# Shaping a Minibinder for a GCN5-Related N-Acetyltransferase

A phenylalanine sits in a loop of this GCN5-related N-acetyltransferase from Betaproteobacteria, its aromatic ring set among a mixture of acidic, basic and nonpolar neighbours. That patch is the site considered here for a 67-residue minibinder.

Target sequence: MILIKSWQDAQREAYPIRKLVFIEEQGVPEEMELDVFDPLAQHALAYLDSQCIGTARLLAPSRTTGRIGRMAVLPQYRKQGHGGRLLRALLEQGQSKGITQFELHAQLSAIPFYEQLGFIAQGATYDEAGIAHRDMILSI

Starting binder: MLSKEERRALERIAKKYGADEEEGLARFIKYLEEEGMLTEDVKDFVIQKYVLPLDRQGRRPSRIYRV

Here is the predicted structure of the unmutated complex.
Amino acid sequence: MILIKSWQDAQREAYPIRKLVFIEEQGVPEEMELDVFDPLAQHALAYLDSQCIGTARLLAPSRTTGRIGRMAVLPQYRKQGHGGRLLRALLEQGQSKGITQFELHAQLSAIPFYEQLGFIAQGATYDEAGIAHRDMILSI
Amino acid sequence: MLSKEERRALERIAKKYGADEEEGLARFIKYLEEEGMLTEDVKDFVIQKYVLPLDRQGRRPSRIYRV
Repeated sequence: MILIKSWQDAQREAYPIRKLVFIEEQGVPEEMELDVFDPLAQHALAYLDSQCIGTARLLAPSRTTGRIGRMAVLPQYRKQGHGGRLLRALLEQGQSKGITQFELHAQLSAIPFYEQLGFIAQGATYDEAGIAHRDMILSI
Repeated sequence: MLSKEERRALERIAKKYGADEEEGLARFIKYLEEEGMLTEDVKDFVIQKYVLPLDRQGRRPSRIYRV
């Protein structure tokens, strides 16, 4: 089950998952993981048996452009389709508000996942936090 | 849509917090959230007026960490 919530309603469930995945597992500094965009974004939460097991966020910097970020699934629930469900829920939510273009930064290893959902990698590879990334865009 | 009066009120609060800099913007947004003022129209206004100008100084769209 996927729910979309404000940061105020999502923070208690989403932040622990982001902390485990980004801060603890990937070593992102906490001050970089929390940013000013969370209160301005919509947050998707994935539930299994009433437990929140994954999260992602959608920020709309314009009426027609959405940025997907902070995609995280607990390690034991990965590769079971939860990331795809989170992403699809945010795409549907954004479309209902008039968004026609979605953007994200993908680690190279994640590019095939986003390609299955229609994203297209664009631009040069760049290094961020020691990991190669590319921009990806979905136009609807 | 926000009225001109609503926009002016938000701008006065934003100026009080120094929302043209990242730390001030963070405090301004937190204040709005705590006061229950982050309606969709207010979010759009804050993004356009304060967030996008600061974001243009960096090269950083949202980052995704694959799981």

All structures and outcomes below are computed, and none comes from an experiment. Each variant is compared with the parent, meaning the best design so far. The first parent is the starting binder, which cannot be placed on the target with any certainty.

## 1. Position 66

Were the binder to take on R to N at position 66, the predicted result would be essentially no change in binding. The swap trades a long, positive side chain in the binder's tail loop for a short, neutral amide. Neither version has a reliable placement, so no contact can be assigned, and the parent stands.

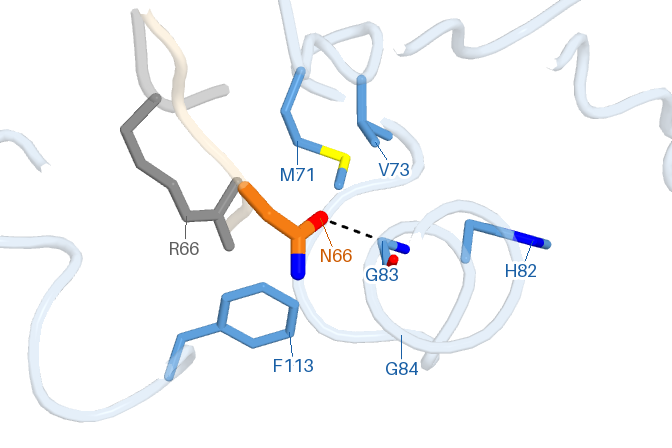
R to N at position 66 near target M71, H82 and F113, with the old binder overlaid on the new pose, the old side chain gray, the new one orange and target residues blue. Each close-up shows one of several predicted models, with close polar atoms joined by dashes; a bond that most other predictions lack is treated as absent in the text.

## 2. Position 59

With R to H at position 59 in place, predicted binding stays about level. Histidine is shorter than arginine and mostly uncharged at neutral pH. Removing this positive charge from the loop leaves the binder's placement just as uncertain, and R59 stays.

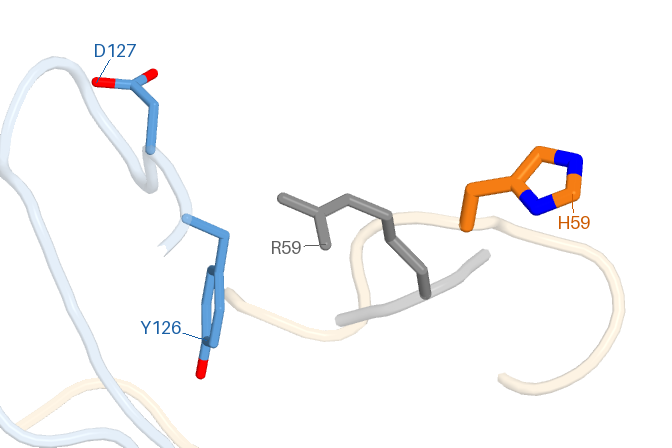
R to H at position 59, shown with target Y126 and D127.

## 3. Position 65

Under Y to F at position 65, the modelled interface becomes neither clearly stronger nor weaker. This conservative swap keeps the tail residue's aromatic ring and removes only its hydroxyl. The binder still finds no definite seat, so the parent is retained.

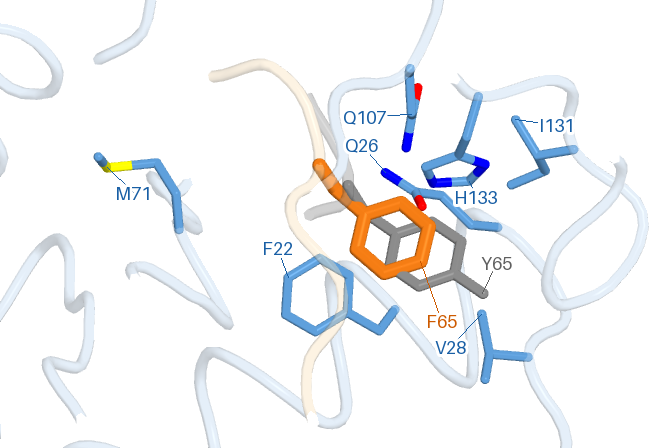
Y to F at position 65, shown with target F22, M71 and H133.

## 4. Positions 64 and 67

Were the binder to take on I to K at position 64 and V to A at position 67, the expected result would be much the same binding. Both swaps make the tail less hydrophobic, one by adding charge and the other by trimming carbon. Docking remains unresolved, and neither is kept.

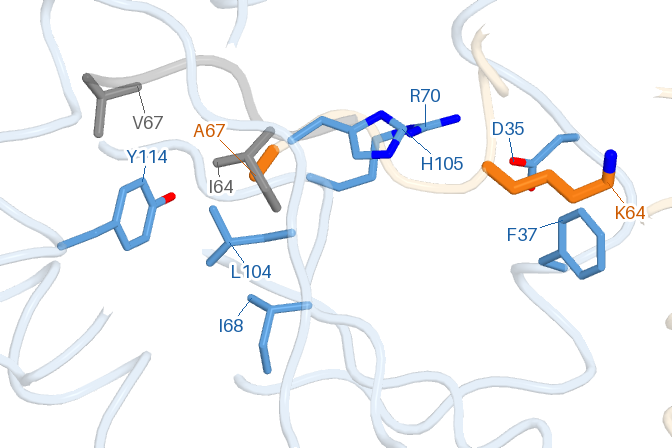
I to K at position 64 and V to A at position 67, overlaid on the new pose near target F37, R70 and H105.

## 5. Positions 61 and 66

With P to S at position 61 and R to L at position 66 in place, computed binding holds roughly steady. Serine frees a backbone that proline constrains, while leucine replaces a charge with a nonpolar group. Together they yield no trustworthy arrangement, and the parent continues.

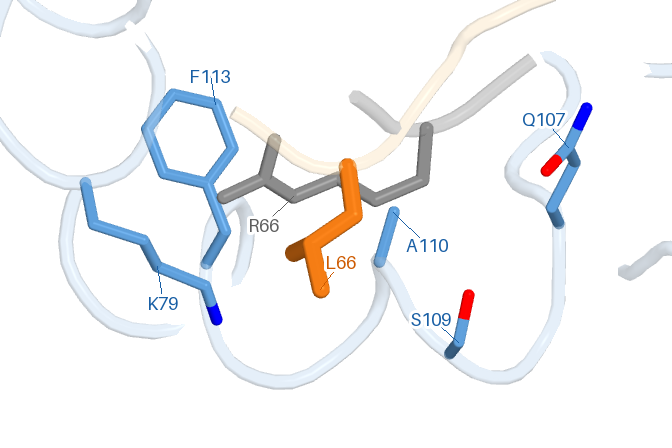
R to L at position 66, shown with target K79, Q107 and F113.

## 6. Positions 63 and 65

Under R to N at position 63 and Y to L at position 65, the predicted interface is about as strong as before. The tail gives up a positive charge and an aromatic ring without acquiring a definite place on the target. Both swaps are dropped.

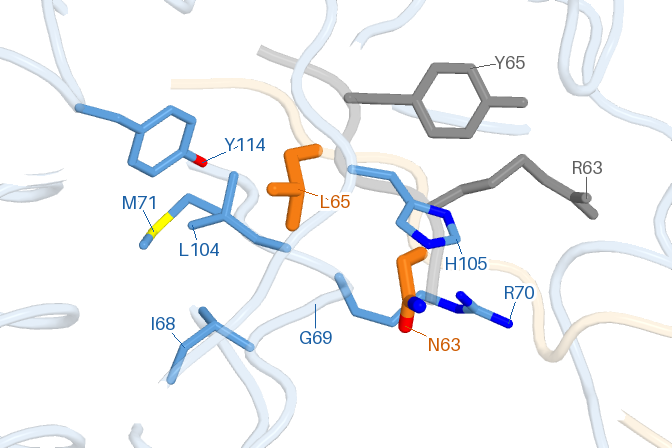
R to N at position 63 and Y to L at position 65, shown with target R70, H105 and Y114.

## 7. Position 40

Were the binder to take on E to N at position 40, the predicted result would be a loss of binding. This residue belongs to the binder's third helix, and the swap shortens it and removes its negative charge. The charge may matter, although neither model is certain enough to establish a partner for it. E40 stays.

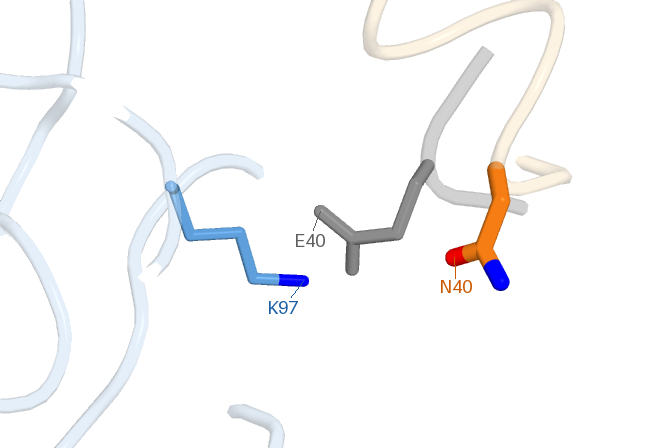
E to N at position 40, shown with target K97.

## 8. Position 33

With E to W at position 33 in place, expected binding is little changed. Tryptophan puts a broad ring on the binder's second helix, but a large side chain generally helps only where it meets a complementary surface. No dependable fit emerges, and the parent is kept.

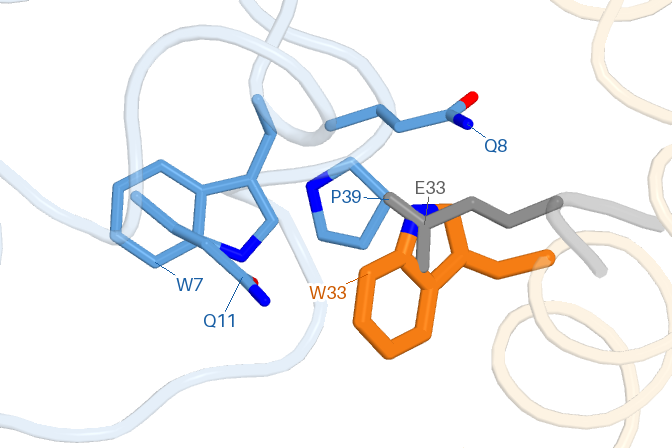
E to W at position 33, shown with target W7, Q8 and P39.

## 9. Position 38

Under L to A at position 38, the modelled interface becomes weaker. Alanine removes most of a hydrophobic side chain from the loop between the binder's second and third helices. That could cost packing within the binder or against the target, and the uncertain placements cannot distinguish the two. L38 is retained.

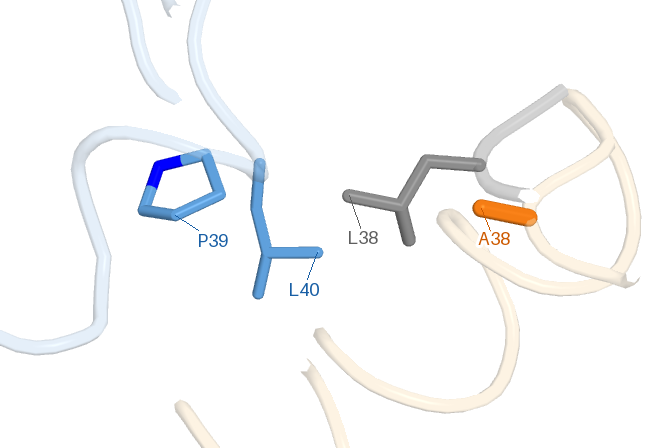
L to A at position 38, shown with target P39 and L40.

## 10. Position 65

Were the binder to take on Y to R at position 65, the computed result would be poorer binding. A flexible, positive side chain replaces the aromatic one in the tail. With both versions poorly located on the target, contacts offer no explanation, and the parent stands.

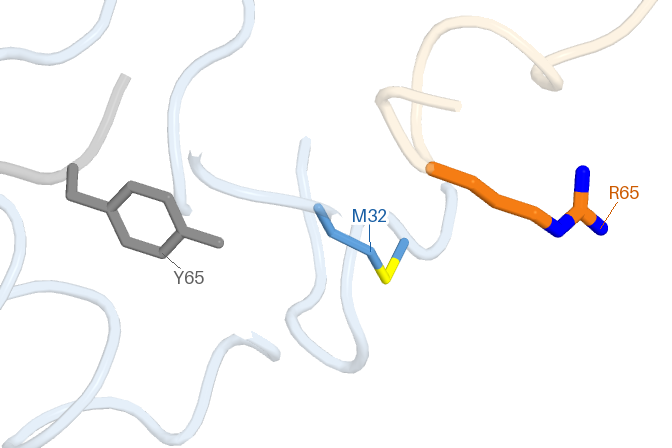
Y to R at position 65, overlaid on the new pose near target M32.

## 11. Positions 52 and 65

With L to K at position 52 and Y to L at position 65 in place, predicted binding falls. L65 was tolerated alongside N63 in variant 6, which casts suspicion on the lysine, a charge replacing a nonpolar group in the third helix. Neither swap is tested alone, however, and the docking is still unresolved. Both are discarded.

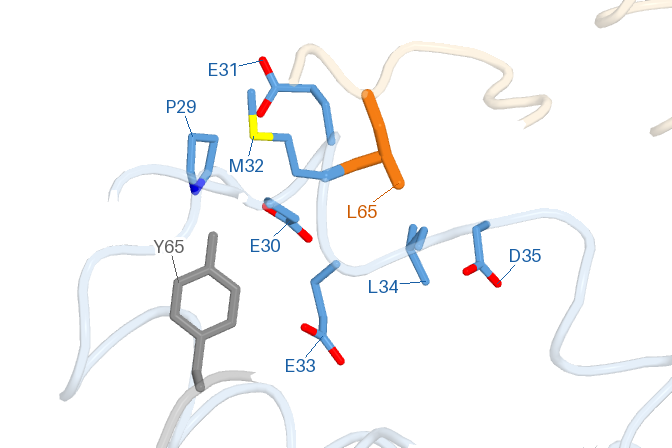
Y to L at position 65, overlaid on the new pose near target E31, M32 and D35.

## 12. Position 55

Under D to M at position 55, the interface is expected to weaken. The third helix loses a short acid and gains a longer, nonpolar side chain. Loss of the charge is a possible cause, but neither model gives reliable contacts to confirm it. D55 stays.

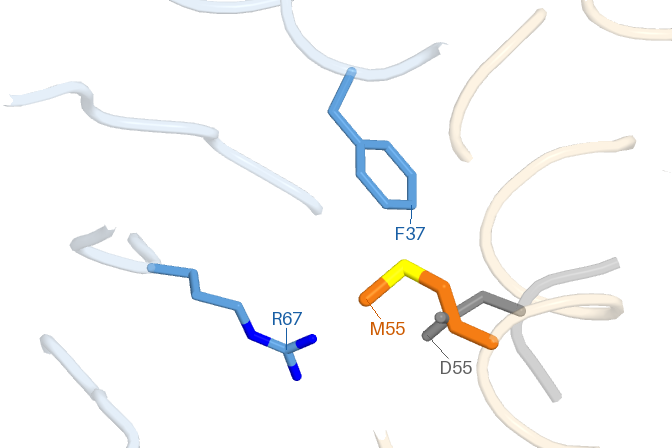
D to M at position 55, shown with target F37 and R67.

## 13. Position 44

Were the binder to take on D to L at position 44, the predicted result would be a large improvement in binding. For the first time the binder has a well-defined placement, with L44 on its third helix resting against the target's loop residues S62 and R63.

An aspartate might seem the natural neighbour for an arginine, but arginine also has a hydrocarbon stem against which leucine can pack. Aspartate is costly to strip of water, and leucine favors a helix more strongly, so both effects may contribute. This variant becomes the parent.

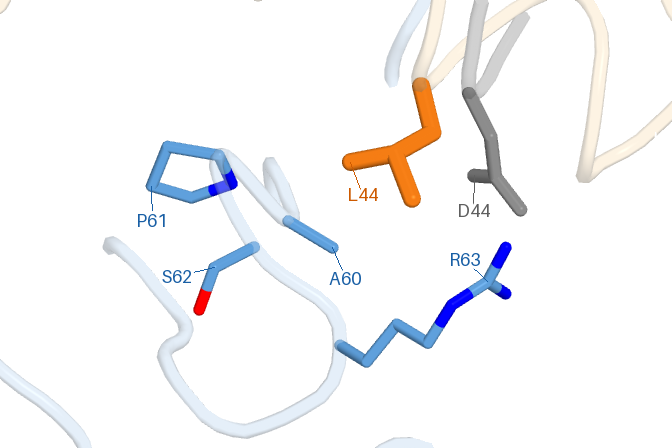
D to L at position 44, shown with target A60, P61, S62 and R63.

## 14. Position 40

With E to M at position 40 in place, modelled binding drops. In the parent, the binder's E40 forms a salt bridge with K97 on a target helix, whereas methionine makes no lasting contact with the target. Asparagine also fared worse here, and since both replacements are neutral, the negative charge is probably what counts. E40 is kept.

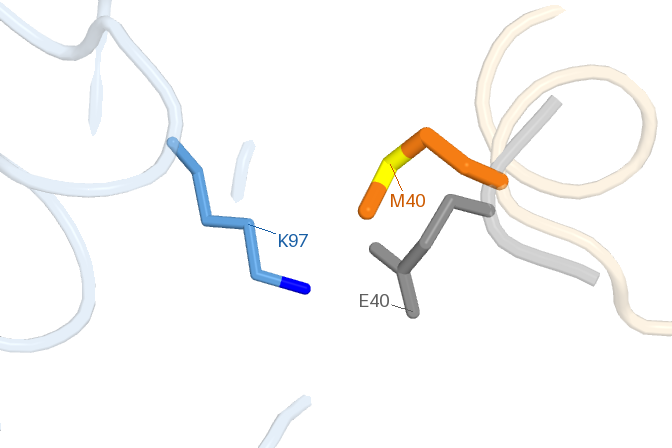
E to M at position 40, shown with target K97.

## 15. Position 55

Under D to E at position 55, the predicted interface becomes stronger. The binder's D55 lies against target F37, while E55 forms a salt bridge with R67 on a target strand. Glutamate's extra methylene plausibly brings the charge within reach, and the earlier result with methionine suggests that length alone is insufficient.

The binder also shifts, bringing its L52 against target P61, so the gain may extend beyond the salt bridge. E55 joins L44 in the new parent.

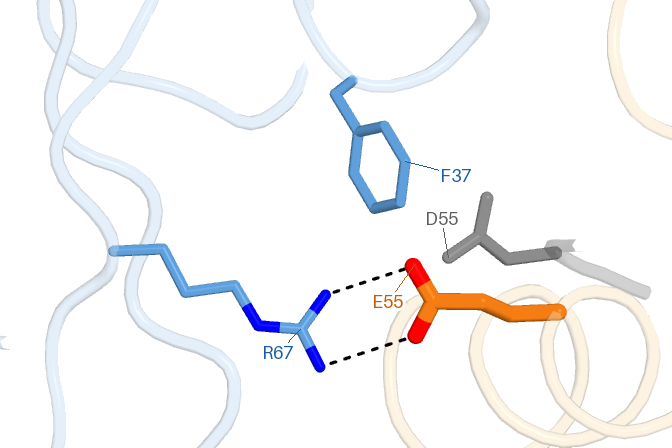
D to E at position 55, shown with target F37 and R67.

## 16. Positions 61 and 62

Were the binder to take on P to L at position 61 and S to Y at position 62, the expected result would be an improvement in binding. In the parent, the binder's P61 packs against target E128, and its S62 only grazes target R57, R70 and E128. After the swaps, L61 lies on target V36 and F37, and Y62 lightly brushes target D35. The binder moves, and its V51 loses contact with target V36.

Leucine is a natural match for the nonpolar valine and phenylalanine, but this comparison cannot divide the credit between the swaps. Both pass into the new parent.

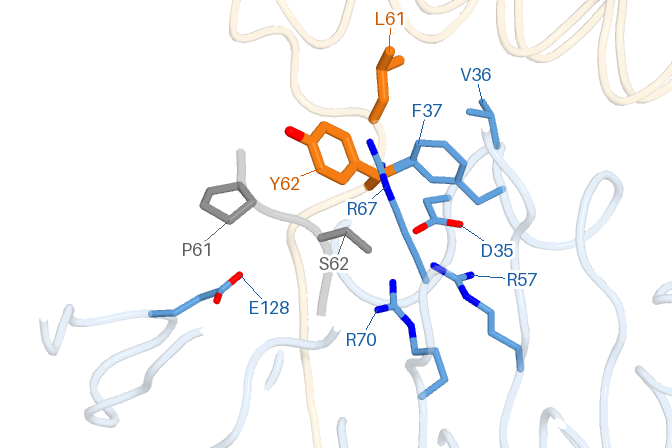
P to L at position 61 and S to Y at position 62, shown with target D35, V36, F37 and E128.

## 17. Position 62

With Y to S at position 62 in place, computed binding falls. The restored serine hydrogen-bonds to target R70, replacing tyrosine's faint contact with target D35. As the binder shifts, its Y65 packs on target H105, its V67 meets target F113, and its R66 makes a backbone-to-backbone hydrogen bond with target M71.

These added contacts do not explain the decline. The reversal does show that, with L61 present, the predictions prefer tyrosine, perhaps because it influences how the loop lies. Y62 stays.

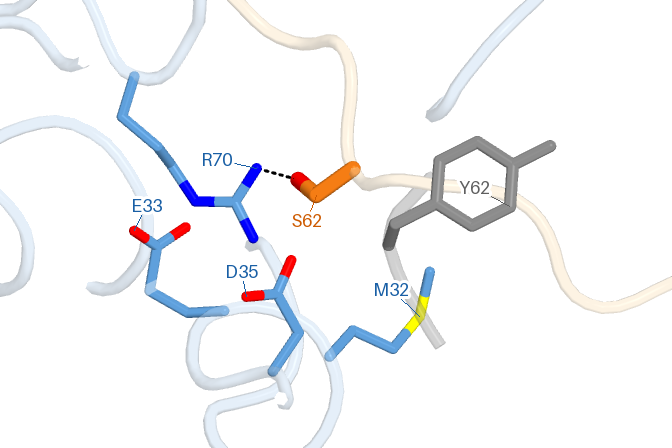
Y to S at position 62, overlaid on the new pose near target D35 and R70.

## 18. Position 65

Under Y to N at position 65, the modelled interface grows weaker. The binder's Y65 has no persistent partner on the target, whereas N65 sits against target G69 and H105. The binder shifts, and its R66 packs on target F22. As in the previous variant, new tail contacts accompany a poorer prediction without accounting for it. The parent is retained.

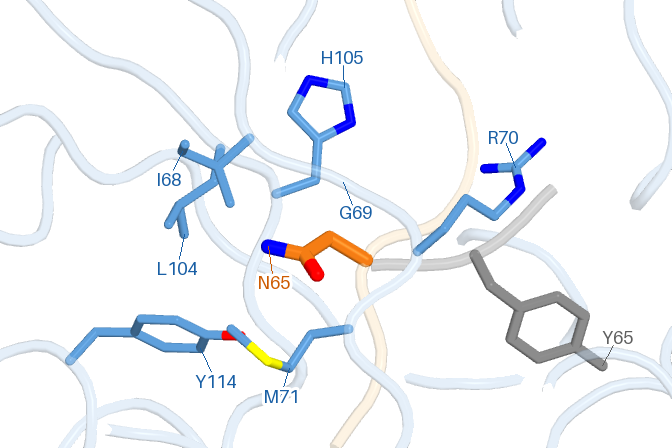
Y to N at position 65, overlaid on the new pose near target G69 and H105.

## 19. Positions 40 and 65

Were the binder to take on E to D at position 40 and Y to R at position 65, the predicted result would be little change in binding. D40 preserves the salt bridge to target K97, and R65, like the tyrosine, has no stable hold on the target. This fits the idea that position 40 needs an acid of either length, though the two swaps could mask each other's effects. Neither is carried forward.

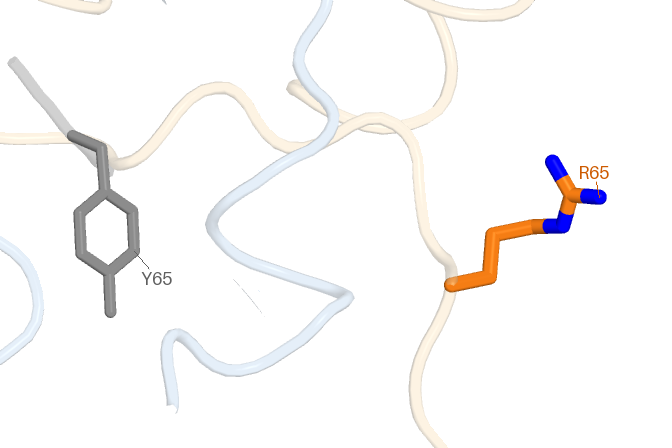
E to D at position 40 and Y to R at position 65 are the swaps in this variant, with the latter shown and no target residue near enough to draw.

## The resulting design

The best design is variant 16, which carries L44, E55, L61 and Y62. Its predicted binding is far better than that of the starting binder, and its interface is modelled with confidence.

Final binder: MLSKEERRALERIAKKYGADEEEGLARFIKYLEEEGMLTEDVKLFVIQKYVLPLERQGRRLYRIYRV

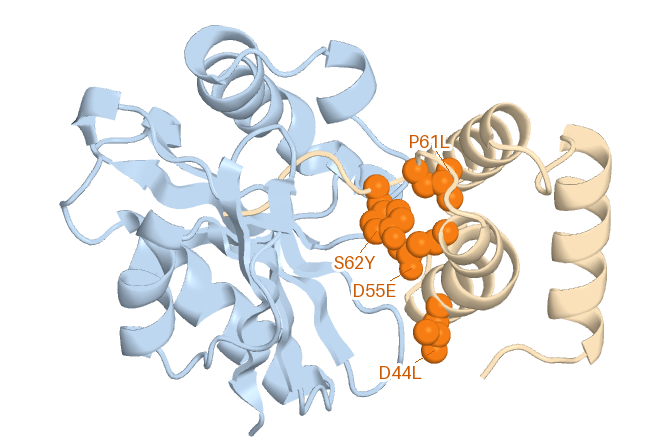
The whole final complex, with the target pale blue, the binder pale orange and the side chains that differ from the start as orange spheres.

## What this target wants from a binder

The predictions favor a nonpolar face, supplied mainly by the binder's third helix. L44, the source of the largest gain, covers target S62 and R63. Binder I47 packs on target L40, L59 and P61, while binder V46 and K43 also lean on target L40. From outside that helix, binder I29 meets target V36, P39 and L40, and binder L38 meets target P39. The target's F37 is met by binder V51 and L61, with L61 also touching target V36. Many of these positions were never varied, so their roles rest on the modelled structure alone.

The models also favor acids opposite the target's basic residues: binder E40 with K97, binder D41 with R63, and binder E55 with R67. Aspartate appears tolerable at position 40, whereas position 55 does better with glutamate's reach. Binder Q48 adds a hydrogen bond to the backbone of target P61, and tyrosine is preferred to serine at binder position 62 despite its light contact.

The predictions argue against aspartate at position 44, neutral replacements at 40 or 55, and trimming L38 to alanine. They also give no reason to pursue extra contacts through the last few tail residues, since both variants that clearly gained them are predicted to bind less well.